# Designing a minibinder for a plasmid stabilization protein

How does a small protein grip a surface where oily and charged groups lie side by side? Covering nonpolar side chains is generally favorable, but taking water away from a charge is costly unless a partner replaces it. The target here, a plasmid stabilization system protein from Planctomycetota, poses this problem at a mostly helical site.

Target sequence: MLQPIFTGPARRDLGAIWKHIAADSAEAADRFVDEVDRRIHLLCAQPTQGERDHRVGGCRRVLIGRYLLFYEQAGRELRILRLYHSARRIEKMRLRPDDSP

Starting binder sequence: MEMIEKIAEEGLKALRKVAKLDPNSLDFFKPRMNAQHRFEKIGKKHGKTEEDMKEVVIQFHDIAYEVAEKKKNPEEAEEKNEEFRKILIKYLN

Predicted starting complex, target first:
Amino acid sequence: MLQPIFTGPARRDLGAIWKHIAADSAEAADRFVDEVDRRIHLLCAQPTQGERDHRVGGCRRVLIGRYLLFYEQAGRELRILRLYHSARRIEKMRLRPDDSP
Amino acid sequence: MEMIEKIAEEGLKALRKVAKLDPNSLDFFKPRMNAQHRFEKIGKKHGKTEEDMKEVVIQFHDIAYEVAEKKKNPEEAEEKNEEFRKILIKYLN
């Protein structure tokens, strides 16, 4: 069972997403985080589950609600790299959010 | 002040909750974000902008990590919340 590790950018992404959803409903924001947690638990058991994404150095991705979660396995760690709205152009994704909160 | 007291009460509730949680877990994420959300709502009712609240929010998260890292009992949460109250007075008074 891999150990999940959030990178700095991924922590910031999750915070921004939480705030965005919580503007309408803090309960809905919490439910999204619970879904993220559940999916990460599954990925820690089976890390090859997500689609390979060669644009980001051979990492993998999964869809959670309307967001893509990008991750990689590094030894015994499952490293969560980014969470990014699925409607955005992923090939131009780096560490730049297009709409700052 | 009534604003500072209300925020401090919400802070203590959150710090007691996170004292029992692993800081590497998403269970730790939610209480902190909910507390921040409540601080910002209370501040807004008293004329504070999100920018006005920024420093106290940052320092609250630092305190919450410290409480959780030390796997503290309720007494540490109360002591650390007094630290938070001093921060509230400094930045919001």

The binder meets the target mainly through its second helix. Every structure and binding outcome here comes from computation, with nothing measured. Each round makes one swap in the current lead, the best design so far, and compares the two. A swap is carried forward only if it improves on that lead.

## The binder's second helix and its supporting helices

Round 1. What does D62K do, reversing the charge of binder Asp62, a third-helix residue with no lasting target contact?

Prediction: The variant outperforms the start by a wide margin in silico and becomes the current lead, so later rounds all carry D62K. Lys62 also stays off the target, while binder Met33 gains a contact with target Gly15. An indirect effect on charge balance or helix positioning is possible, but the contacts do not establish the cause.

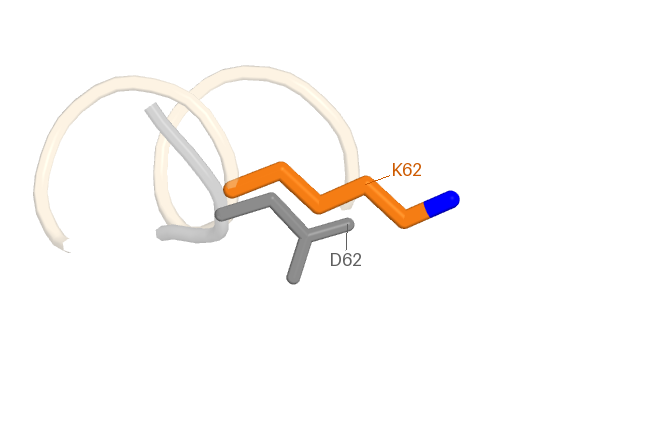
D62K, with the old side chain gray and the new one orange; target residues, blue in close-ups, are too distant to appear here. Here and below, any dashes link polar atoms that lie close in one sampled model; the description keeps to bonds found in a majority of the models.

Round 2. Binder Asn34, on the second helix, rests against target Trp18 and hydrogen-bonds to target Asp30. How does N34V fare?

Prediction: It is far inferior by the score. Val34 only grazes Asp30, and binder Leu26, Phe29 and Met33 lose touch with target Val33, Trp18 and Gly15, respectively. Valine's side chain cannot hydrogen-bond, and its branched shape may unsettle the helix.

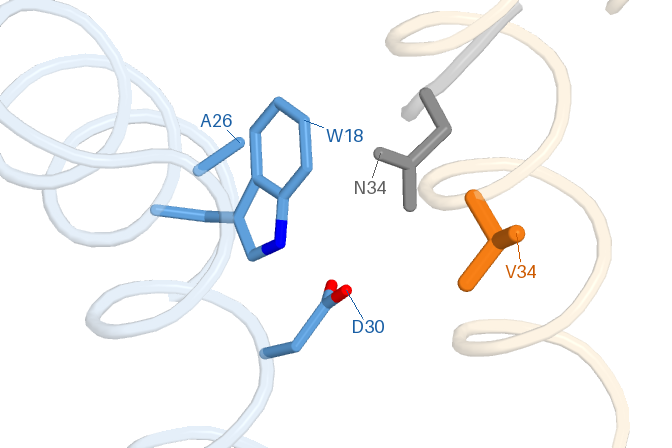
N34V beside target Trp18, Ala26 and Asp30.

Round 3. What follows from I89E, which puts an acid in place of binder Ile89, a fourth-helix residue that does not engage the target?

Prediction: The variant is about level with the current lead, and the swap is dropped. Glu89 does not engage the target either, which probably explains the tolerance.

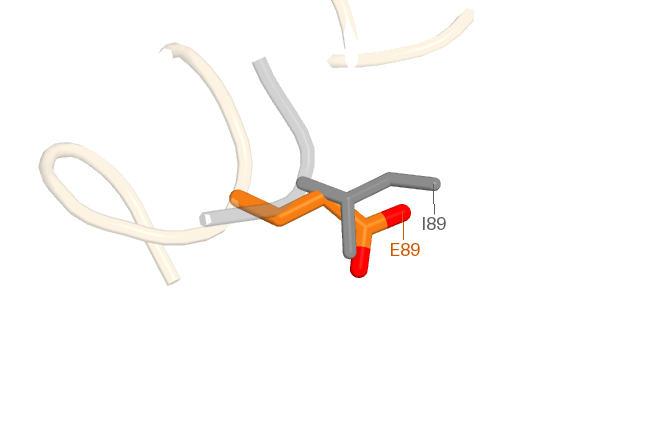
I89E, with no target residue near enough to show.

Round 4. Binder Met53, in the third helix, has no persistent target partner. Does M53V matter?

Prediction: The score is essentially unchanged, and the current lead stays. Val53 finds no partner either. Binder Met33 loses a contact it makes with target Lys19 in the current lead, suggesting that this loss alone costs little.

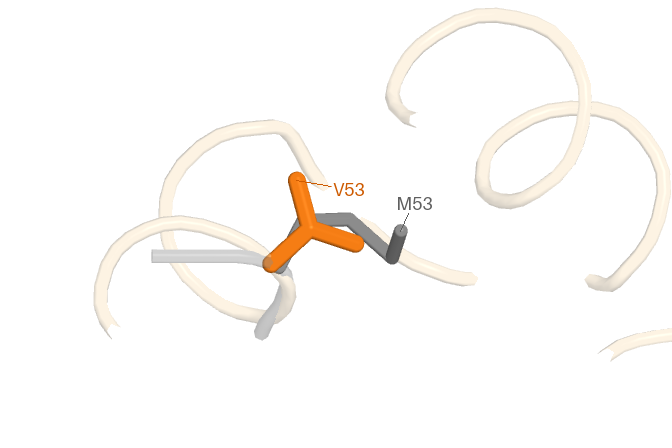
M53V, with no target residue in drawing range.

## Around target Trp18 and Asp30

Round 5. Binder Phe29, on the second helix, lies against target Leu14, Gly15, Trp18 and Val33. What happens with F29L?

Prediction: The swap underperforms in silico. Leu29 keeps Leu14 and Trp18 but misses Gly15 and Val33, and binder Met33 leaves target Lys19. Glycine has no side chain and leaves room on a helix surface, which a broad ring probably fills better than leucine does.

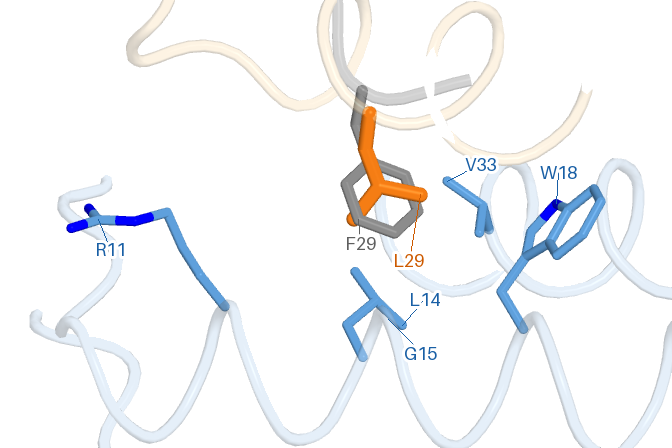
F29L among target Arg11, Leu14, Gly15, Trp18 and Val33.

Round 6. What if N34W puts a large aromatic group where binder Asn34 meets target Trp18 and hydrogen-bonds to Asp30?

Prediction: The result is inferior by the score. Trp34 retains both interactions and also presses against target Ala26 and Asp30, but binder Met33 and His37 lose target Lys19 and Ala22, respectively. The bulky ring may gain its contacts at the expense of its neighbors.

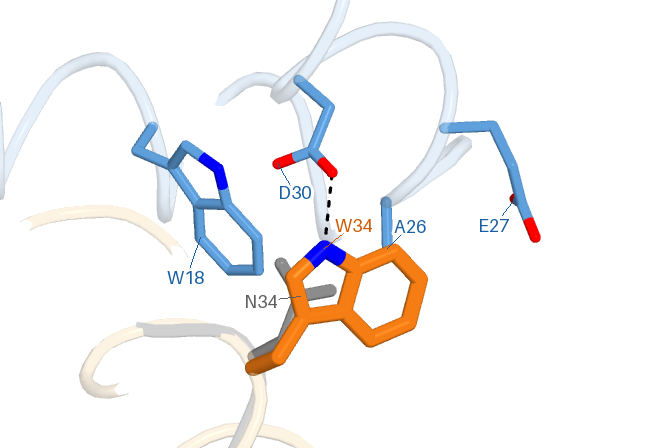
N34W with target Trp18, Ala26, Glu27 and Asp30.

Round 7. Binder Lys30, on the second helix, runs along target Asp30 and Val33 and forms a salt bridge with target Asp34. What does trimming it with K30A do?

Prediction: The variant underperforms heavily in silico, and its placement on the target is uncertain. Alanine lacks both the long hydrocarbon stem and the positive tip, which likely let lysine serve nonpolar and acidic neighbors at once.

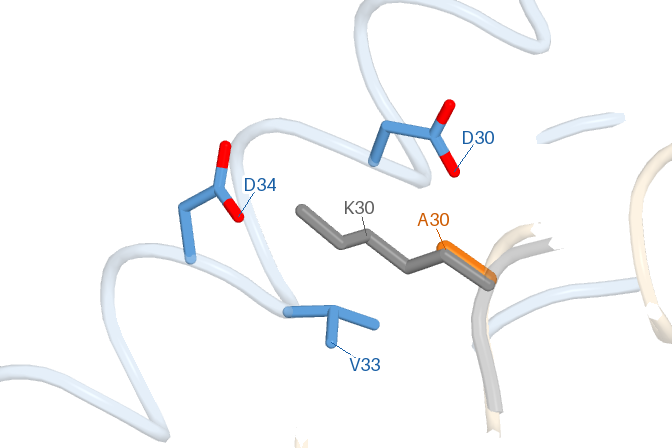
K30A laid onto the earlier design's pose, with target Asp30, Val33 and Asp34.

## The nonpolar stretch from target Leu14 to Phe6

Round 8. How does F29T fare, placing a small polar residue where binder Phe29 covers target Leu14, Gly15, Trp18 and Val33?

Prediction: By the score, it is far inferior. Thr29 reaches only Leu14. Binder Leu26 picks up target Val36, while binder Met33 parts from target Lys19. The setback is larger than with leucine, consistent with a need for broad nonpolar coverage.

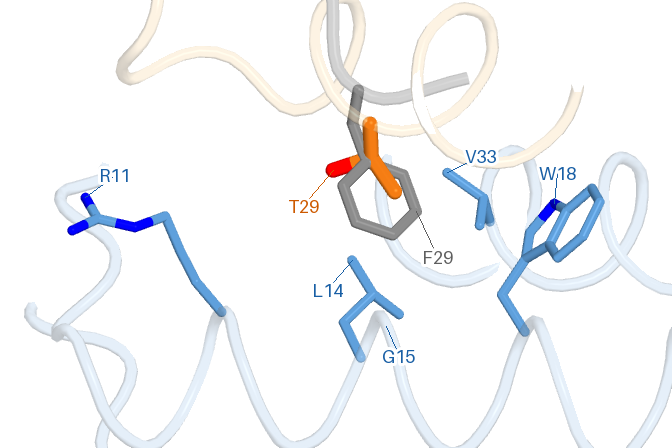
F29T facing target Arg11, Leu14, Gly15, Trp18 and Val33.

Round 9. Binder Leu26, early in the second helix, nestles against target Phe6, Val33 and Asp37. What comes of L26R?

Prediction: It underperforms by a large margin in silico, and no reliable bound arrangement emerges. Arginine could in principle pair with Asp37, but its length and charge probably suit Phe6 and Val33 poorly.

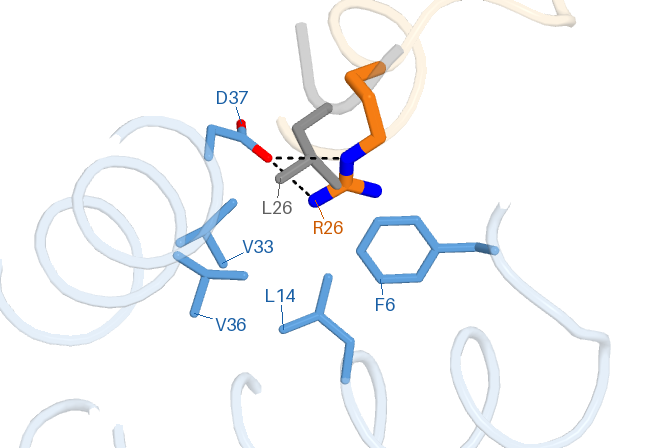
L26R near target Phe6, Leu14, Val33, Val36 and Asp37.

Round 10. And L26S, which shortens the same binder leucine beside target Phe6, Val33 and Asp37?

Prediction: This too is far inferior by the score. Ser26 hydrogen-bonds to Asp37 but gives up leucine's packing, and binder Met33 loses target Lys19. An added hydrogen bond apparently cannot repay the loss of nonpolar contact.

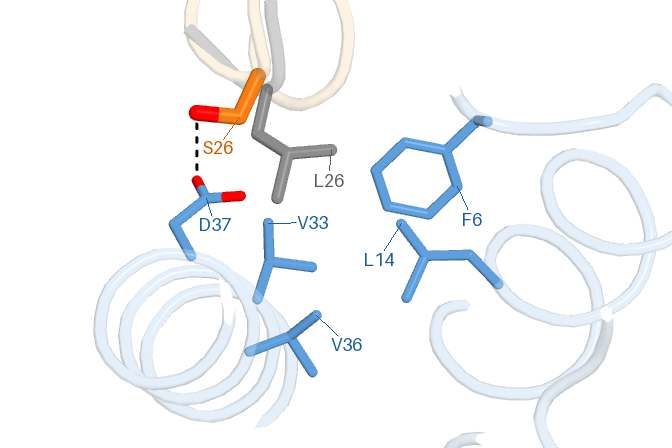
L26S alongside target Phe6, Leu14, Val33, Val36 and Asp37.

## The edge at target Lys19

Round 11. Binder Glu40, farther along the second helix, only brushes target Lys19. What is the effect of neutralizing it with E40Q?

Prediction: The variant underperforms the current lead in silico. Gln40 has no consistent contact with the target. Since the two side chains are similar in size, a lost attraction to Lys19 is a plausible cause, as charges interact even without close packing.

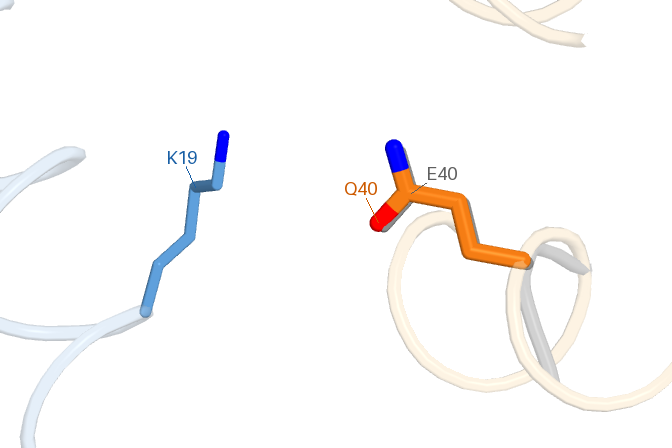
E40Q with target Lys19.

Round 12. In the middle of that helix, binder Met33 spans target Gly15, Trp18 and Lys19. Where does M33N leave the design?

Prediction: It ends up far inferior by the score. Asn33 holds on to Trp18 alone. Methionine's flexible, nonpolar chain can probably follow this surface in a way that a short amide cannot.

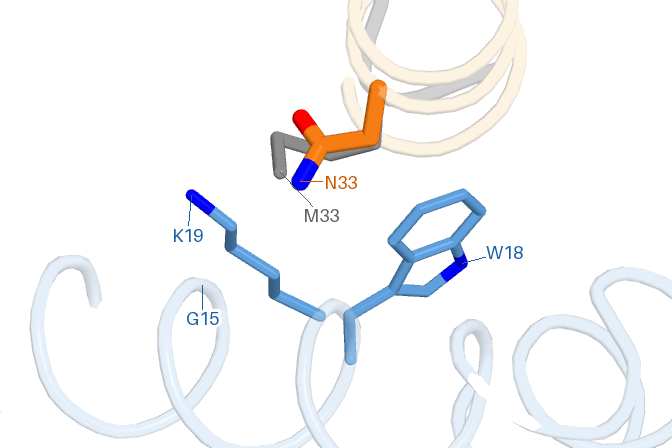
M33N against target Gly15, Trp18 and Lys19.

## Across the target's helical face

Round 13. What does K30H change, given that binder Lys30 lies along target Asp30 and Val33 and pairs with the charge of Asp34?

Prediction: The swap underperforms sharply in silico. His30 still touches Asp30 and Val33 and hydrogen-bonds to both aspartates, but the salt bridge is gone, as is binder Met33's contact with target Lys19. Histidine is mostly uncharged at neutral pH, so hydrogen bonds seem a poor substitute for charge here.

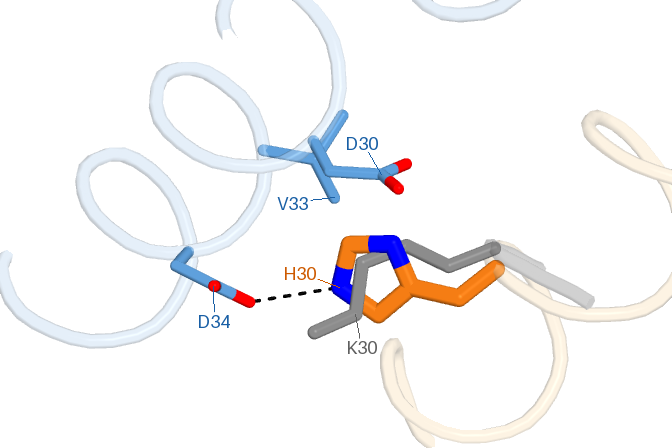
K30H beside target Asp30, Val33 and Asp34.

Round 14. F29Y adds a hydroxyl to binder Phe29, the ring that meets target Leu14, Gly15, Trp18 and Val33. How does it compare?

Prediction: Tyrosine is far inferior by the score. Tyr29 hydrogen-bonds to the backbone of Leu14 and Gly15 and sits against Leu14 and Val33, but loses Trp18. Binder Met33 also loses target Lys19. Accommodating the hydroxyl may pull the ring out of its preferred seat.

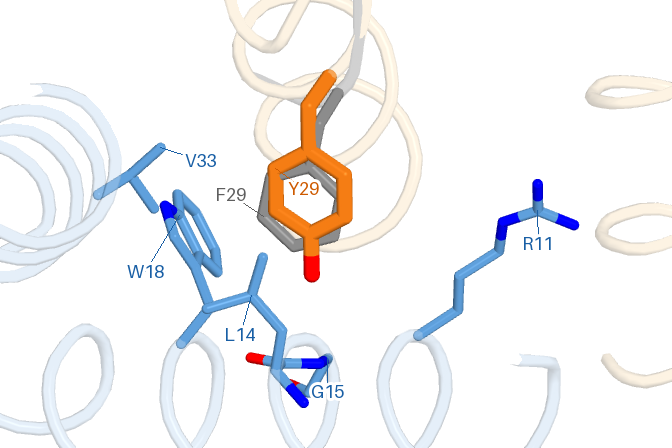
F29Y among target Arg11, Leu14, Gly15, Trp18 and Val33.

Round 15. What about F29R, which brings a charge to binder Phe29's place on target Leu14, Gly15, Trp18 and Val33?

Prediction: In silico, it greatly underperforms, and the complex is too uncertain for its contacts to be read. A charged group is probably costly to bury on this nonpolar patch.

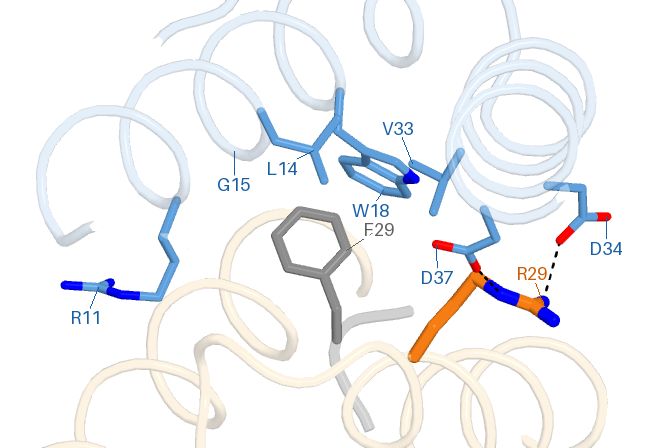
F29R with target Arg11, Leu14, Gly15, Trp18, Val33, Asp34 and Asp37.

Round 16. Binder Leu26 touches target Phe6, Val33 and Asp37. How does the design respond to L26E?

Prediction: It is far inferior by the score, with no dependable docking position. Repulsion from Asp37 may contribute, but arginine and serine also fare badly, so the loss of a nonpolar side chain is the simpler shared explanation.

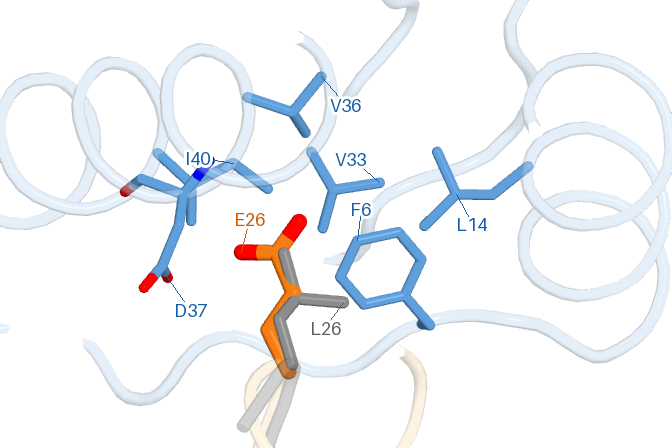
L26E laid onto the earlier design's pose, with target Phe6, Leu14, Val33, Val36, Asp37 and Ile40.

Round 17. Binder His37, on the second helix, leans on target Trp18 and Ala22. What does H37K bring?

Prediction: The variant underperforms severely in silico, and the model cannot place it with confidence. A compact, flat ring may fit beside Trp18 better than a flexible charged chain, though a single substitution cannot separate shape from charge.

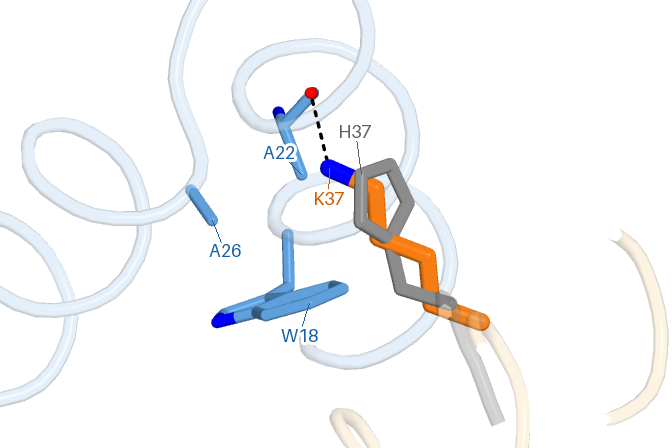
H37K near target Trp18, Ala22 and Ala26.

Round 18. K30R exchanges one positive residue for another where binder Lys30 contacts target Asp30 and Val33 and bridges to Asp34. What is the result?

Prediction: Arginine is far inferior by the score. Arg30 keeps Val33 and the salt bridge but loses target Asp30, and binder Met33 slips off target Lys19. Charge alone seems insufficient, and lysine's slimmer shape may matter, although these modest changes do not fully explain so large a drop.

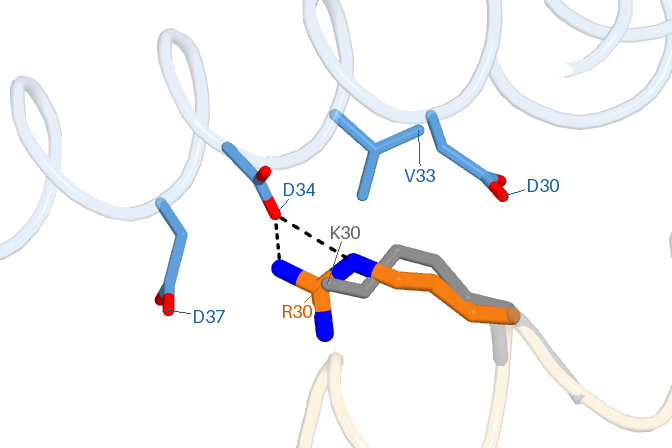
K30R facing target Asp30, Val33, Asp34 and Asp37.

Round 19. Binder Pro31 sits within the second helix but has no sustained target contact. What does P31V do?

Prediction: It outperforms the current lead in silico and replaces it. Val31 makes no regular contact with the target either. Proline lacks the backbone hydrogen used in helical hydrogen bonding, so replacing it may steady the helix that carries the interface, an inference the contacts cannot confirm.

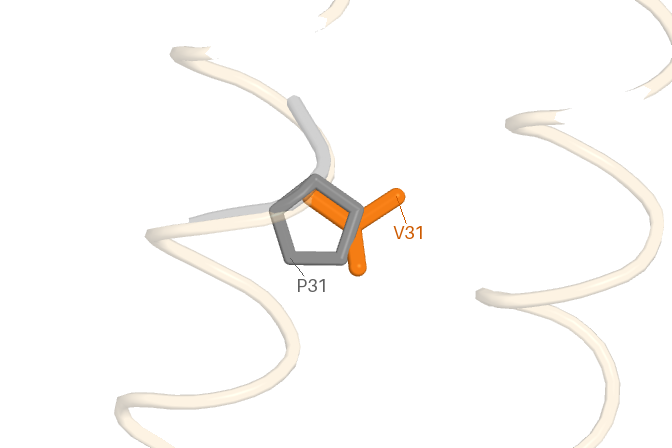
P31V, with no target residue close enough to appear.

## The whole interface

The best design overall carries D62K and P31V and is far superior to the start by the score.

Final binder sequence: MEMIEKIAEEGLKALRKVAKLDPNSLDFFKVRMNAQHRFEKIGKKHGKTEEDMKEVVIQFHKIAYEVAEKKKNPEEAEEKNEEFRKILIKYLN

Its interface is predicted with confidence. The main contacting side chains are those of the start, with binder Leu26 now also reaching target Val36, and binder Met33 covering target Gly15 and Lys19 as well as Trp18.

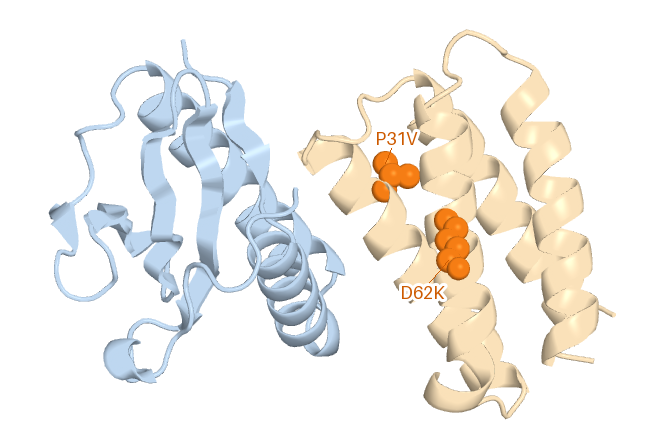
The final complex, with the target pale blue, the binder pale orange and the side chains that differ from the start as orange spheres.

What does this target want from a binder?

The predictions favor a helix that lays nonpolar side chains along the target's oily stretch. That means leucine at binder position 26 against target Phe6 and Val33, phenylalanine at 29 across Leu14, Gly15, Trp18 and Val33, and methionine at 33 over Gly15 and Trp18.

Around that core, they favor lysine at binder position 30 to pair with target Asp34, a compact asparagine at 34 to hydrogen-bond to target Asp30, histidine at 37 beside Trp18 and Ala22, and an acid at 40 near Lys19. Off the contact surface, where both gains arise, they prefer lysine to aspartate at 62 and valine to proline at 31.

They disfavor polar or charged replacements in the nonpolar core, a smaller residue or an added hydroxyl at 29, and valine or tryptophan at 34. Even arginine for lysine at 30 is costly. Neither close chemical resemblance nor an extra hydrogen bond ensures better predicted binding when the existing packing is lost.